Antibody Fv design against a PPPDE domain-containing protein from Aspergillaceae

Target (residues written without a prefix): MSIKVSILVFKGDPLDYTKYRHTALFFEFPNGSTCTMHVEGAAGFFEFKTIDNYNPERSRSLTNKLIVAVLQDHISEEAIRGVVSRTPVKNTRQDMDWNCQNWVGDALARMVNSGHLNAAQKASAIDRMTDACLDAVDE

Starting Fv (heavy chain H: and light chain L:, each numbered sequentially): VH: QVQLVQSGSEVKKPGASVTVSCKASGYNFTSGFMHWVRQAPGQGLEWIGWILTYNGKTNYGQKFEDRVSMTRETSISTAYMELRSLRSDDTAVYYCLTPFPGGFGSLGYWGQGTLVTVSS VL: DIQMTQSPSTLSASVGDRVTITCRASQTVDDFLAWYQQKPGKAPNILIYKDGNLANGVPARFSGGGSGTEFTLTISGLQPDDFATYYCQQSGSGRLTFGQGTKVEIK

Predicted starting complex, target first:
Amino acid sequence: MSIKVSILVFKGDPLDYTKYRHTALFFEFPNGSTCTMHVEGAAGFFEFKTIDNYNPERSRSLTNKLIVAVLQDHISEEAIRGVVSRTPVKNTRQDMDWNCQNWVGDALARMVNSGHLNAAQKASAIDRMTDACLDAVDE
Amino acid sequence: QVQLVQSGSEVKKPGASVTVSCKASGYNFTSGFMHWVRQAPGQGLEWIGWILTYNGKTNYGQKFEDRVSMTRETSISTAYMELRSLRSDDTAVYYCLTPFPGGFGSLGYWGQGTLVTVSS
Amino acid sequence: DIQMTQSPSTLSASVGDRVTITCRASQTVDDFLAWYQQKPGKAPNILIYKDGNLANGVPARFSGGGSGTEFTLTISGLQPDDFATYYCQQSGSGRLTFGQGTKVEIK
Repeated sequence: MSIKVSILVFKGDPLDYTKYRHTALFFEFPNGSTCTMHVEGAAGFFEFKTIDNYNPERSRSLTNKLIVAVLQDHISEEAIRGVVSRTPVKNTRQDMDWNCQNWVGDALARMVNSGHLNAAQKASAIDRMTDACLDAVDE
Repeated sequence: QVQLVQSGSEVKKPGASVTVSCKASGYNFTSGFMHWVRQAPGQGLEWIGWILTYNGKTNYGQKFEDRVSMTRETSISTAYMELRSLRSDDTAVYYCLTPFPGGFGSLGYWGQGTLVTVSS
Repeated sequence: DIQMTQSPSTLSASVGDRVTITCRASQTVDDFLAWYQQKPGKAPNILIYKDGNLANGVPARFSGGGSGTEFTLTISGLQPDDFATYYCQQSGSGRLTFGQGTKVEIK
């Protein structure tokens, strides 16, 4: 019925450091399909990517799947893709500490501004994502 | 666009040392790891080690631990790999690469390679 | 270190064929497995990262799969540009190892 939004958290590679833990948004649609949205790359040349029907349960590097919200029924897949895909990718010299974790936070903020989430849902999700990244074992 | 440009080919005698440089451009040099890999003629790829460019931490392949040193100079976005006590079986093309630090594995940007020939 | 064993070492195939290359790890690895293509005189190029994800610009005829200790690269509908040497690579232990390589040759 409704779209489910989660944050995926993955171990860092080749070292599991907090800042190298990767994060993505994971959307489960009512028809059973899924979409994973994230940025990948390095500082200064991140790119937005989507992966259709990615199965995170197959990943041995997945550490957490953090449920953000079940969205209201009227919110469509097209609306979600439109809001999230336009989240700015920050590749300037001032953005050298910006990464995929920041992008997830920025995307969630855009979903709040569009009425898809409320501020409390975003705040709780970001706190849990931060805690999951701090669990990195190689630091 | 990401580029890794390596120093030119070298000819060395056994027992000498060689240093290969790798200058990066098109991304934040200190944002991840620089790896070094070699390939002997007609042979496969062999990982030498990595350096974490922001703090200089290194991890070397077991075969190279007592002979290799990796350093970097962040002000010129350049990584260095020194291999000491060269032997003839160290003849190879040496590559630097920066794996993709994006959480879904490595996405390699490879240097053009540096031929090091070790002959008597 | 984790050893990666590729099979076959050499594979003869025709344009249009489906080919499969296997990579086996000496112990269980995370899904940090990549596949590379190398043509003579050139540096390798990444094809597949994190088990089955296509690198940017890689044609959809390439696919990766597997888990644990056994991984495959499949080329569906082999093209002339695909005759090359292929390597698997793992990084799940924080130290990288490559397979020995598989040369794909025209039949």

All structures and binding outcomes here are computed predictions, not measurements.

The first variant is H:F100L/L:S91G. H:F100 in CDR-H3 packs against G41, and L:S91 in CDR-L3 hydrogen-bonds to D13. Binding with this pair is predicted to worsen relative to the starting design, which remains the current lead. No reliable pose emerges. Losing either the ring or the hydroxyl could be responsible.

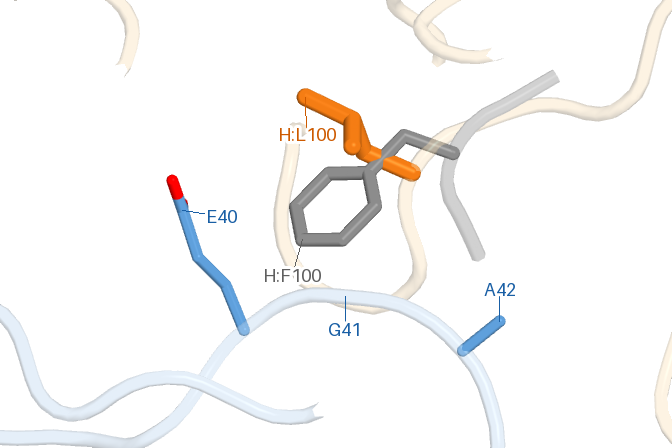
H:F100L beside E40, G41 and A42, with the old side chain gray, the new one orange and target residues blue. Each close-up shows one of several predicted models, with close polar atoms joined by dashes; the text goes by what most predictions agree on, which may be fewer bonds.

H:F33Y changes a CDR-H1 ring that rests on P14, L15 and Y20. Once it is in the sequence, affinity is expected to be lower. The model cannot place this variant with confidence, but the added hydroxyl may fit poorly in such a nonpolar patch.

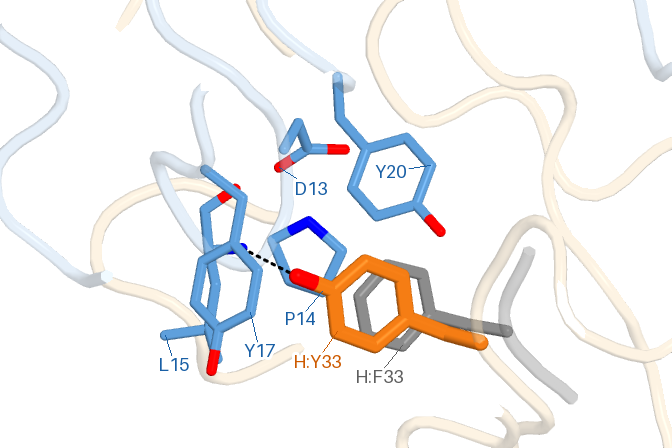
H:F33Y with D13, P14, L15, Y17 and Y20.

In H:L52E/L:D31L, the CDR-H2 leucine packs on Y17 and Y20, while the CDR-L1 aspartate hydrogen-bonds to S59 and S61. For this variant, the predicted affinity declines. Its pose is uncertain. Both substitutions plausibly mismatch their surroundings, putting a charge against aromatic rings and a hydrocarbon against serines.

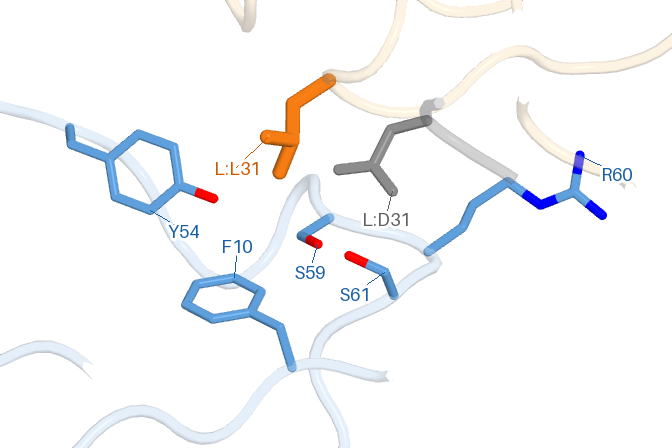
L:D31L with F10, Y54, S59, R60 and S61.

L:S91K replaces the serine that hydrogen-bonds to D13. Against the current lead, it is modelled as weaker. Although lysine could in principle pair with D13, no dependable pose appears, so a positive charge here seems insufficient by itself.

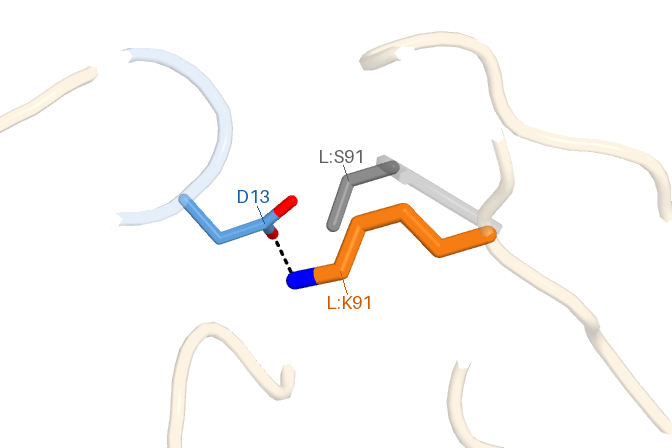
L:S91K near D13.

H:G105A/L:S91R changes the same serine along with a CDR-H3 glycine that only grazes D13. The likely effect is that binding gets stronger, and this variant becomes the current lead. L:R91 forms a salt bridge with D13, H:A105 brushes E40 and G41, and L:D51 gains packing on Y54. Contacts from H:Y54 to K19, H:K57 to Y17 and L:D30 to K11 drop out. Arginine's broad guanidinium may meet D13 in a way lysine cannot, or alanine may steady the loop; neither substitution is tested alone.

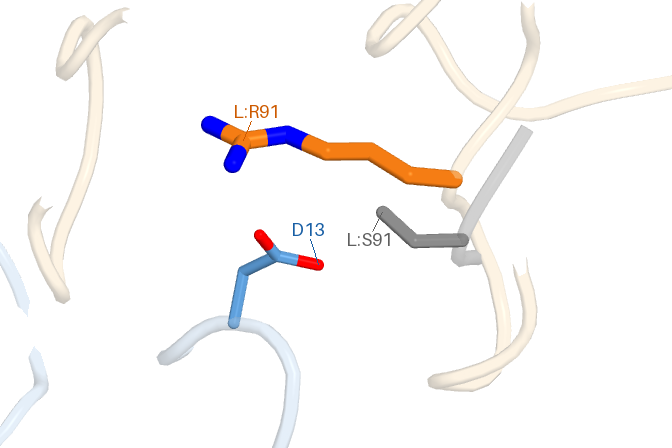
L:S91R next to D13.

H:P99I/H:S106N alters CDR-H3 positions that have no lasting contact with the target. Binding with these substitutions is predicted to improve, and both pass into the current lead. The new residues make no steady contact either, but H:F104 gains packing on E40 while H:N28 loses a backbone hydrogen bond to A43. Direct contacts do not explain the gain, which may come from a change in loop shape.

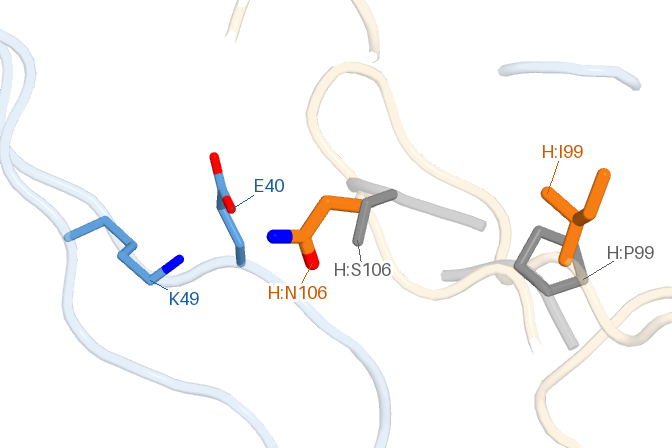
H:S106N and H:P99I with E40 and K49.

L:Y49R/L:N53R replaces a framework tyrosine that hydrogen-bonds to E40 and a CDR-L2 asparagine that skims I51. With both in the sequence, affinity is expected to be lower. Each arginine forms a salt bridge with E40, and L:F32 gains packing on K11. However, H:W50 loses P14, H:K57 loses L15 and H:F104 loses E40. The new charge pairs apparently do not repay the lost packing.

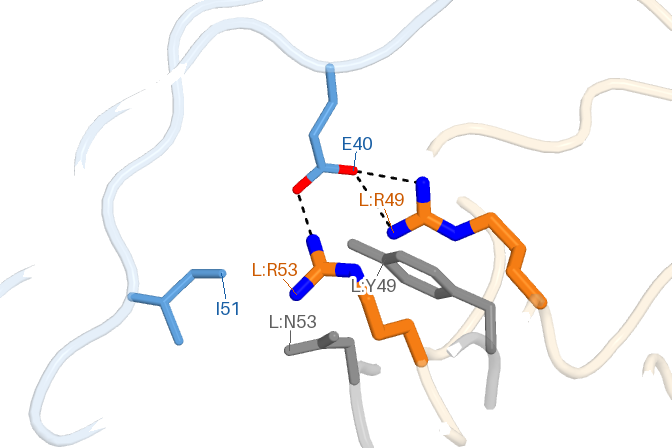
L:Y49R and L:N53R with E40 and I51.

H:F104P changes the CDR-H3 ring that nestles among F10, H22, H38, E40, I51 and Y54. For this variant, the computed affinity declines sharply. Proline reaches only H22 and H38. It probably leaves much of the pocket empty and may also distort the backbone.

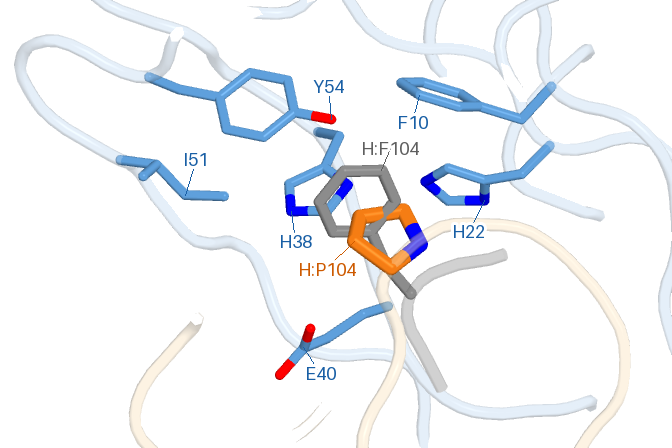
H:F104P among F10, H22, H38, E40, I51 and Y54.

Next is H:L52N/H:F100L. In the current lead, H:L52 lightly touches L15, Y17 and Y20, and H:F100 packs on A42. Compared with that design, the variant is predicted to bind more weakly. H:N52 just grazes Y17, while H:L100 packs on A42 and F45. L:G94 gains a backbone hydrogen bond to P14, but H:W50 loses P14 and H:K57 loses L15. Looser CDR-H2 packing may be the cost, though either substitution could cause it.

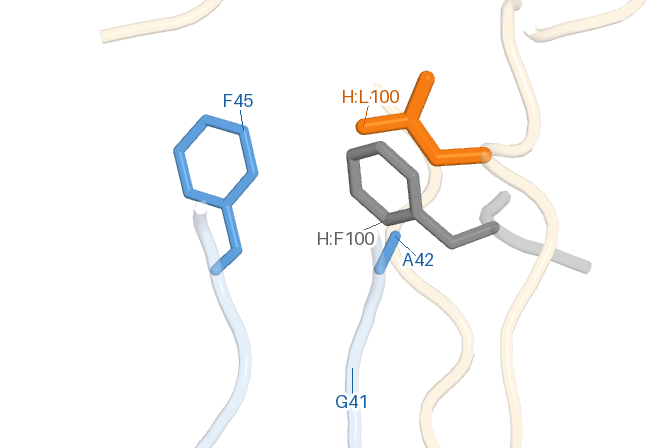
H:F100L with G41, A42 and F45.

H:F100S/L:N56F replaces the ring on A42 and a CDR-L2 asparagine that hydrogen-bonds to E47 and K49. The likely effect is that binding gets weaker. H:S100 still touches A42, but L:F56 finds no stable partner and H:L107 comes away from G41. Both the smaller side chain at H:100 and the missing hydrogen bonds could contribute.

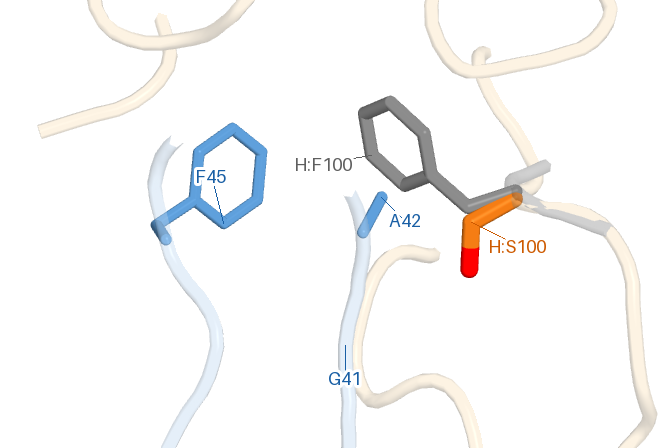
H:F100S with G41, A42 and F45.

H:S31R/H:F33D changes CDR-H1, where the serine brushes A42 and A43 and the phenylalanine covers P14, L15 and Y20. Binding with this pair is predicted to worsen. H:R31 forms a salt bridge with D97 and hydrogen-bonds to the M96 backbone, but sits near the positive K19. H:D33 barely reaches P14. H:L52 picks up P14 and H:Y54 picks up K19, while H:K57 loses L15 and H:F104 loses E40. Together with H:F33Y, this suggests the patch prefers a wholly nonpolar ring, although repulsion from K19 may also matter.

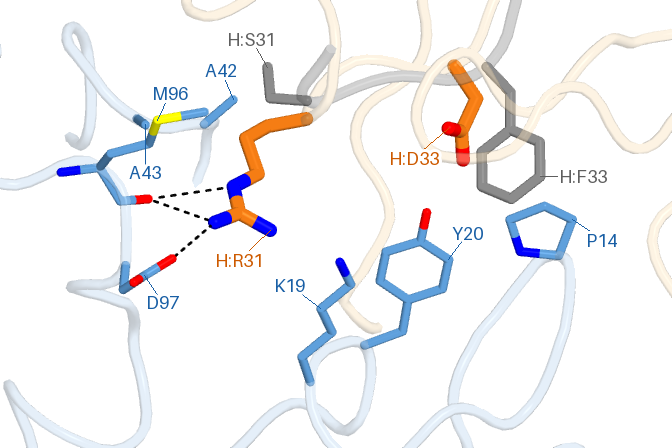
H:S31R and H:F33D with P14, K19, Y20, A42, A43, M96 and D97.

H:G103K adds a side chain to a CDR-H3 position that only just meets H22. Once it is in the sequence, affinity is expected to be higher, and the variant becomes the current lead. H:K103 packs on F10 and H22 and hydrogen-bonds to S59 and S61, while L:D31 gives up S59 and H:N28 gives up M96. Lysine seems to suit this space because its hydrocarbon stem can lie along the rings while its amine reaches the serines.

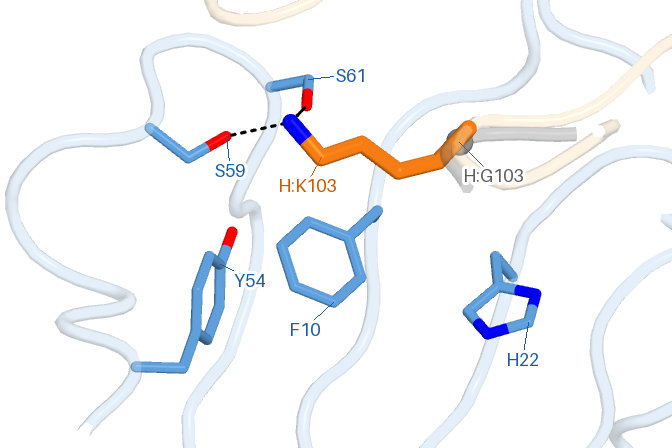
H:G103K with F10, H22, Y54, S59 and S61.

H:F104M replaces the neighboring ring, now packed against F10, H22, H38, E40 and I51. For this variant, the predicted affinity falls steeply. Like proline, methionine keeps only H22 and H38. Hydrophobicity alone appears inadequate, and the pocket probably needs a broad, flat side chain.

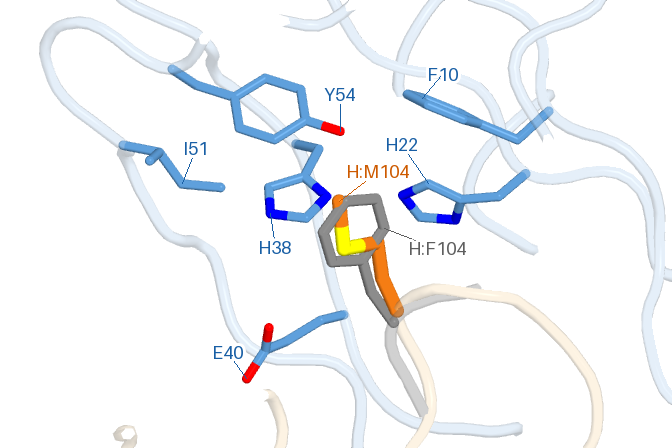
H:F104M among F10, H22, H38, E40, I51 and Y54.

H:F100M/L:G94L changes the ring on A42 and a CDR-L3 glycine in slight contact with P14. Against the current lead, it is modelled as far weaker. No trustworthy pose results. Leucine might crowd P14, or methionine might be a poor substitute for the ring.

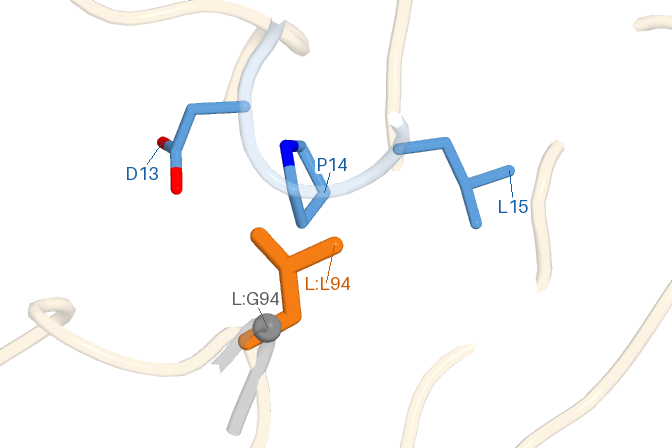
L:G94L laid onto the earlier design's pose, with D13, P14 and L15.

H:F100L on its own replaces the phenylalanine packed on A42. The likely effect is that binding gets much weaker. The contacts cannot explain this, since the pose is unresolved. Still, the ring's importance is now isolated, and every variant replacing it has fared worse. It may help shape CDR-H3 as well as cover the G41–A42 loop.

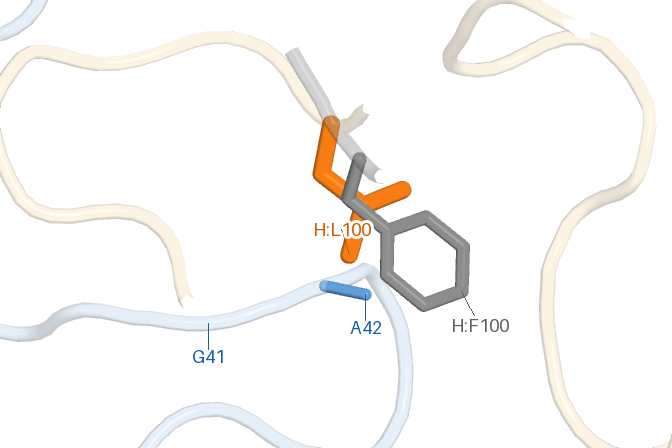
H:F100L beside G41 and A42.

The best design overall carries H:P99I/H:G103K/H:G105A/H:S106N/L:S91R. It is predicted to bind far better than the starting Fv, with a confidently modelled interface.

Final Fv: VH: QVQLVQSGSEVKKPGASVTVSCKASGYNFTSGFMHWVRQAPGQGLEWIGWILTYNGKTNYGQKFEDRVSMTRETSISTAYMELRSLRSDDTAVYYCLTIFPGKFANLGYWGQGTLVTVSS VL: DIQMTQSPSTLSASVGDRVTITCRASQTVDDFLAWYQQKPGKAPNILIYKDGNLANGVPARFSGGGSGTEFTLTISGLQPDDFATYYCQQRGSGRLTFGQGTKVEIK

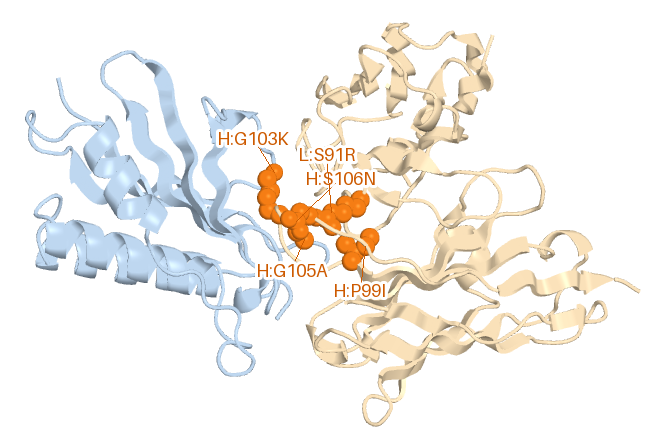
The final complex, with the target pale blue, the binder pale orange and side chains that differ from the start as orange spheres.

For this target, the predictions favor an interface centered on CDR-H3. That means phenylalanine at H:104 for the pocket of F10, H22, H38, E40 and I51, phenylalanine at H:100 against A42, and a long side chain with a polar tip at H:103, where lysine reaches S59 and S61. The P14/L15/Y20 patch favors the nonpolar ring of H:F33, with H:W50 and H:L52 packing nearby. Arginine at L:91 facing D13 is favored together with H:A105, as is the H:I99/H:N106 pair, though the individual contributions are unknown.

The predictions argue against nonaromatic replacements at H:100 or H:104, polar groups at H:33 and lysine at L:91. Less certainly, since the evidence comes from paired substitutions, they discourage a polar H:52, hydrophobic replacements for L:D31 or L:N56, bulk at L:94, and extra salt bridges to E40 or D97 that come at the expense of packing.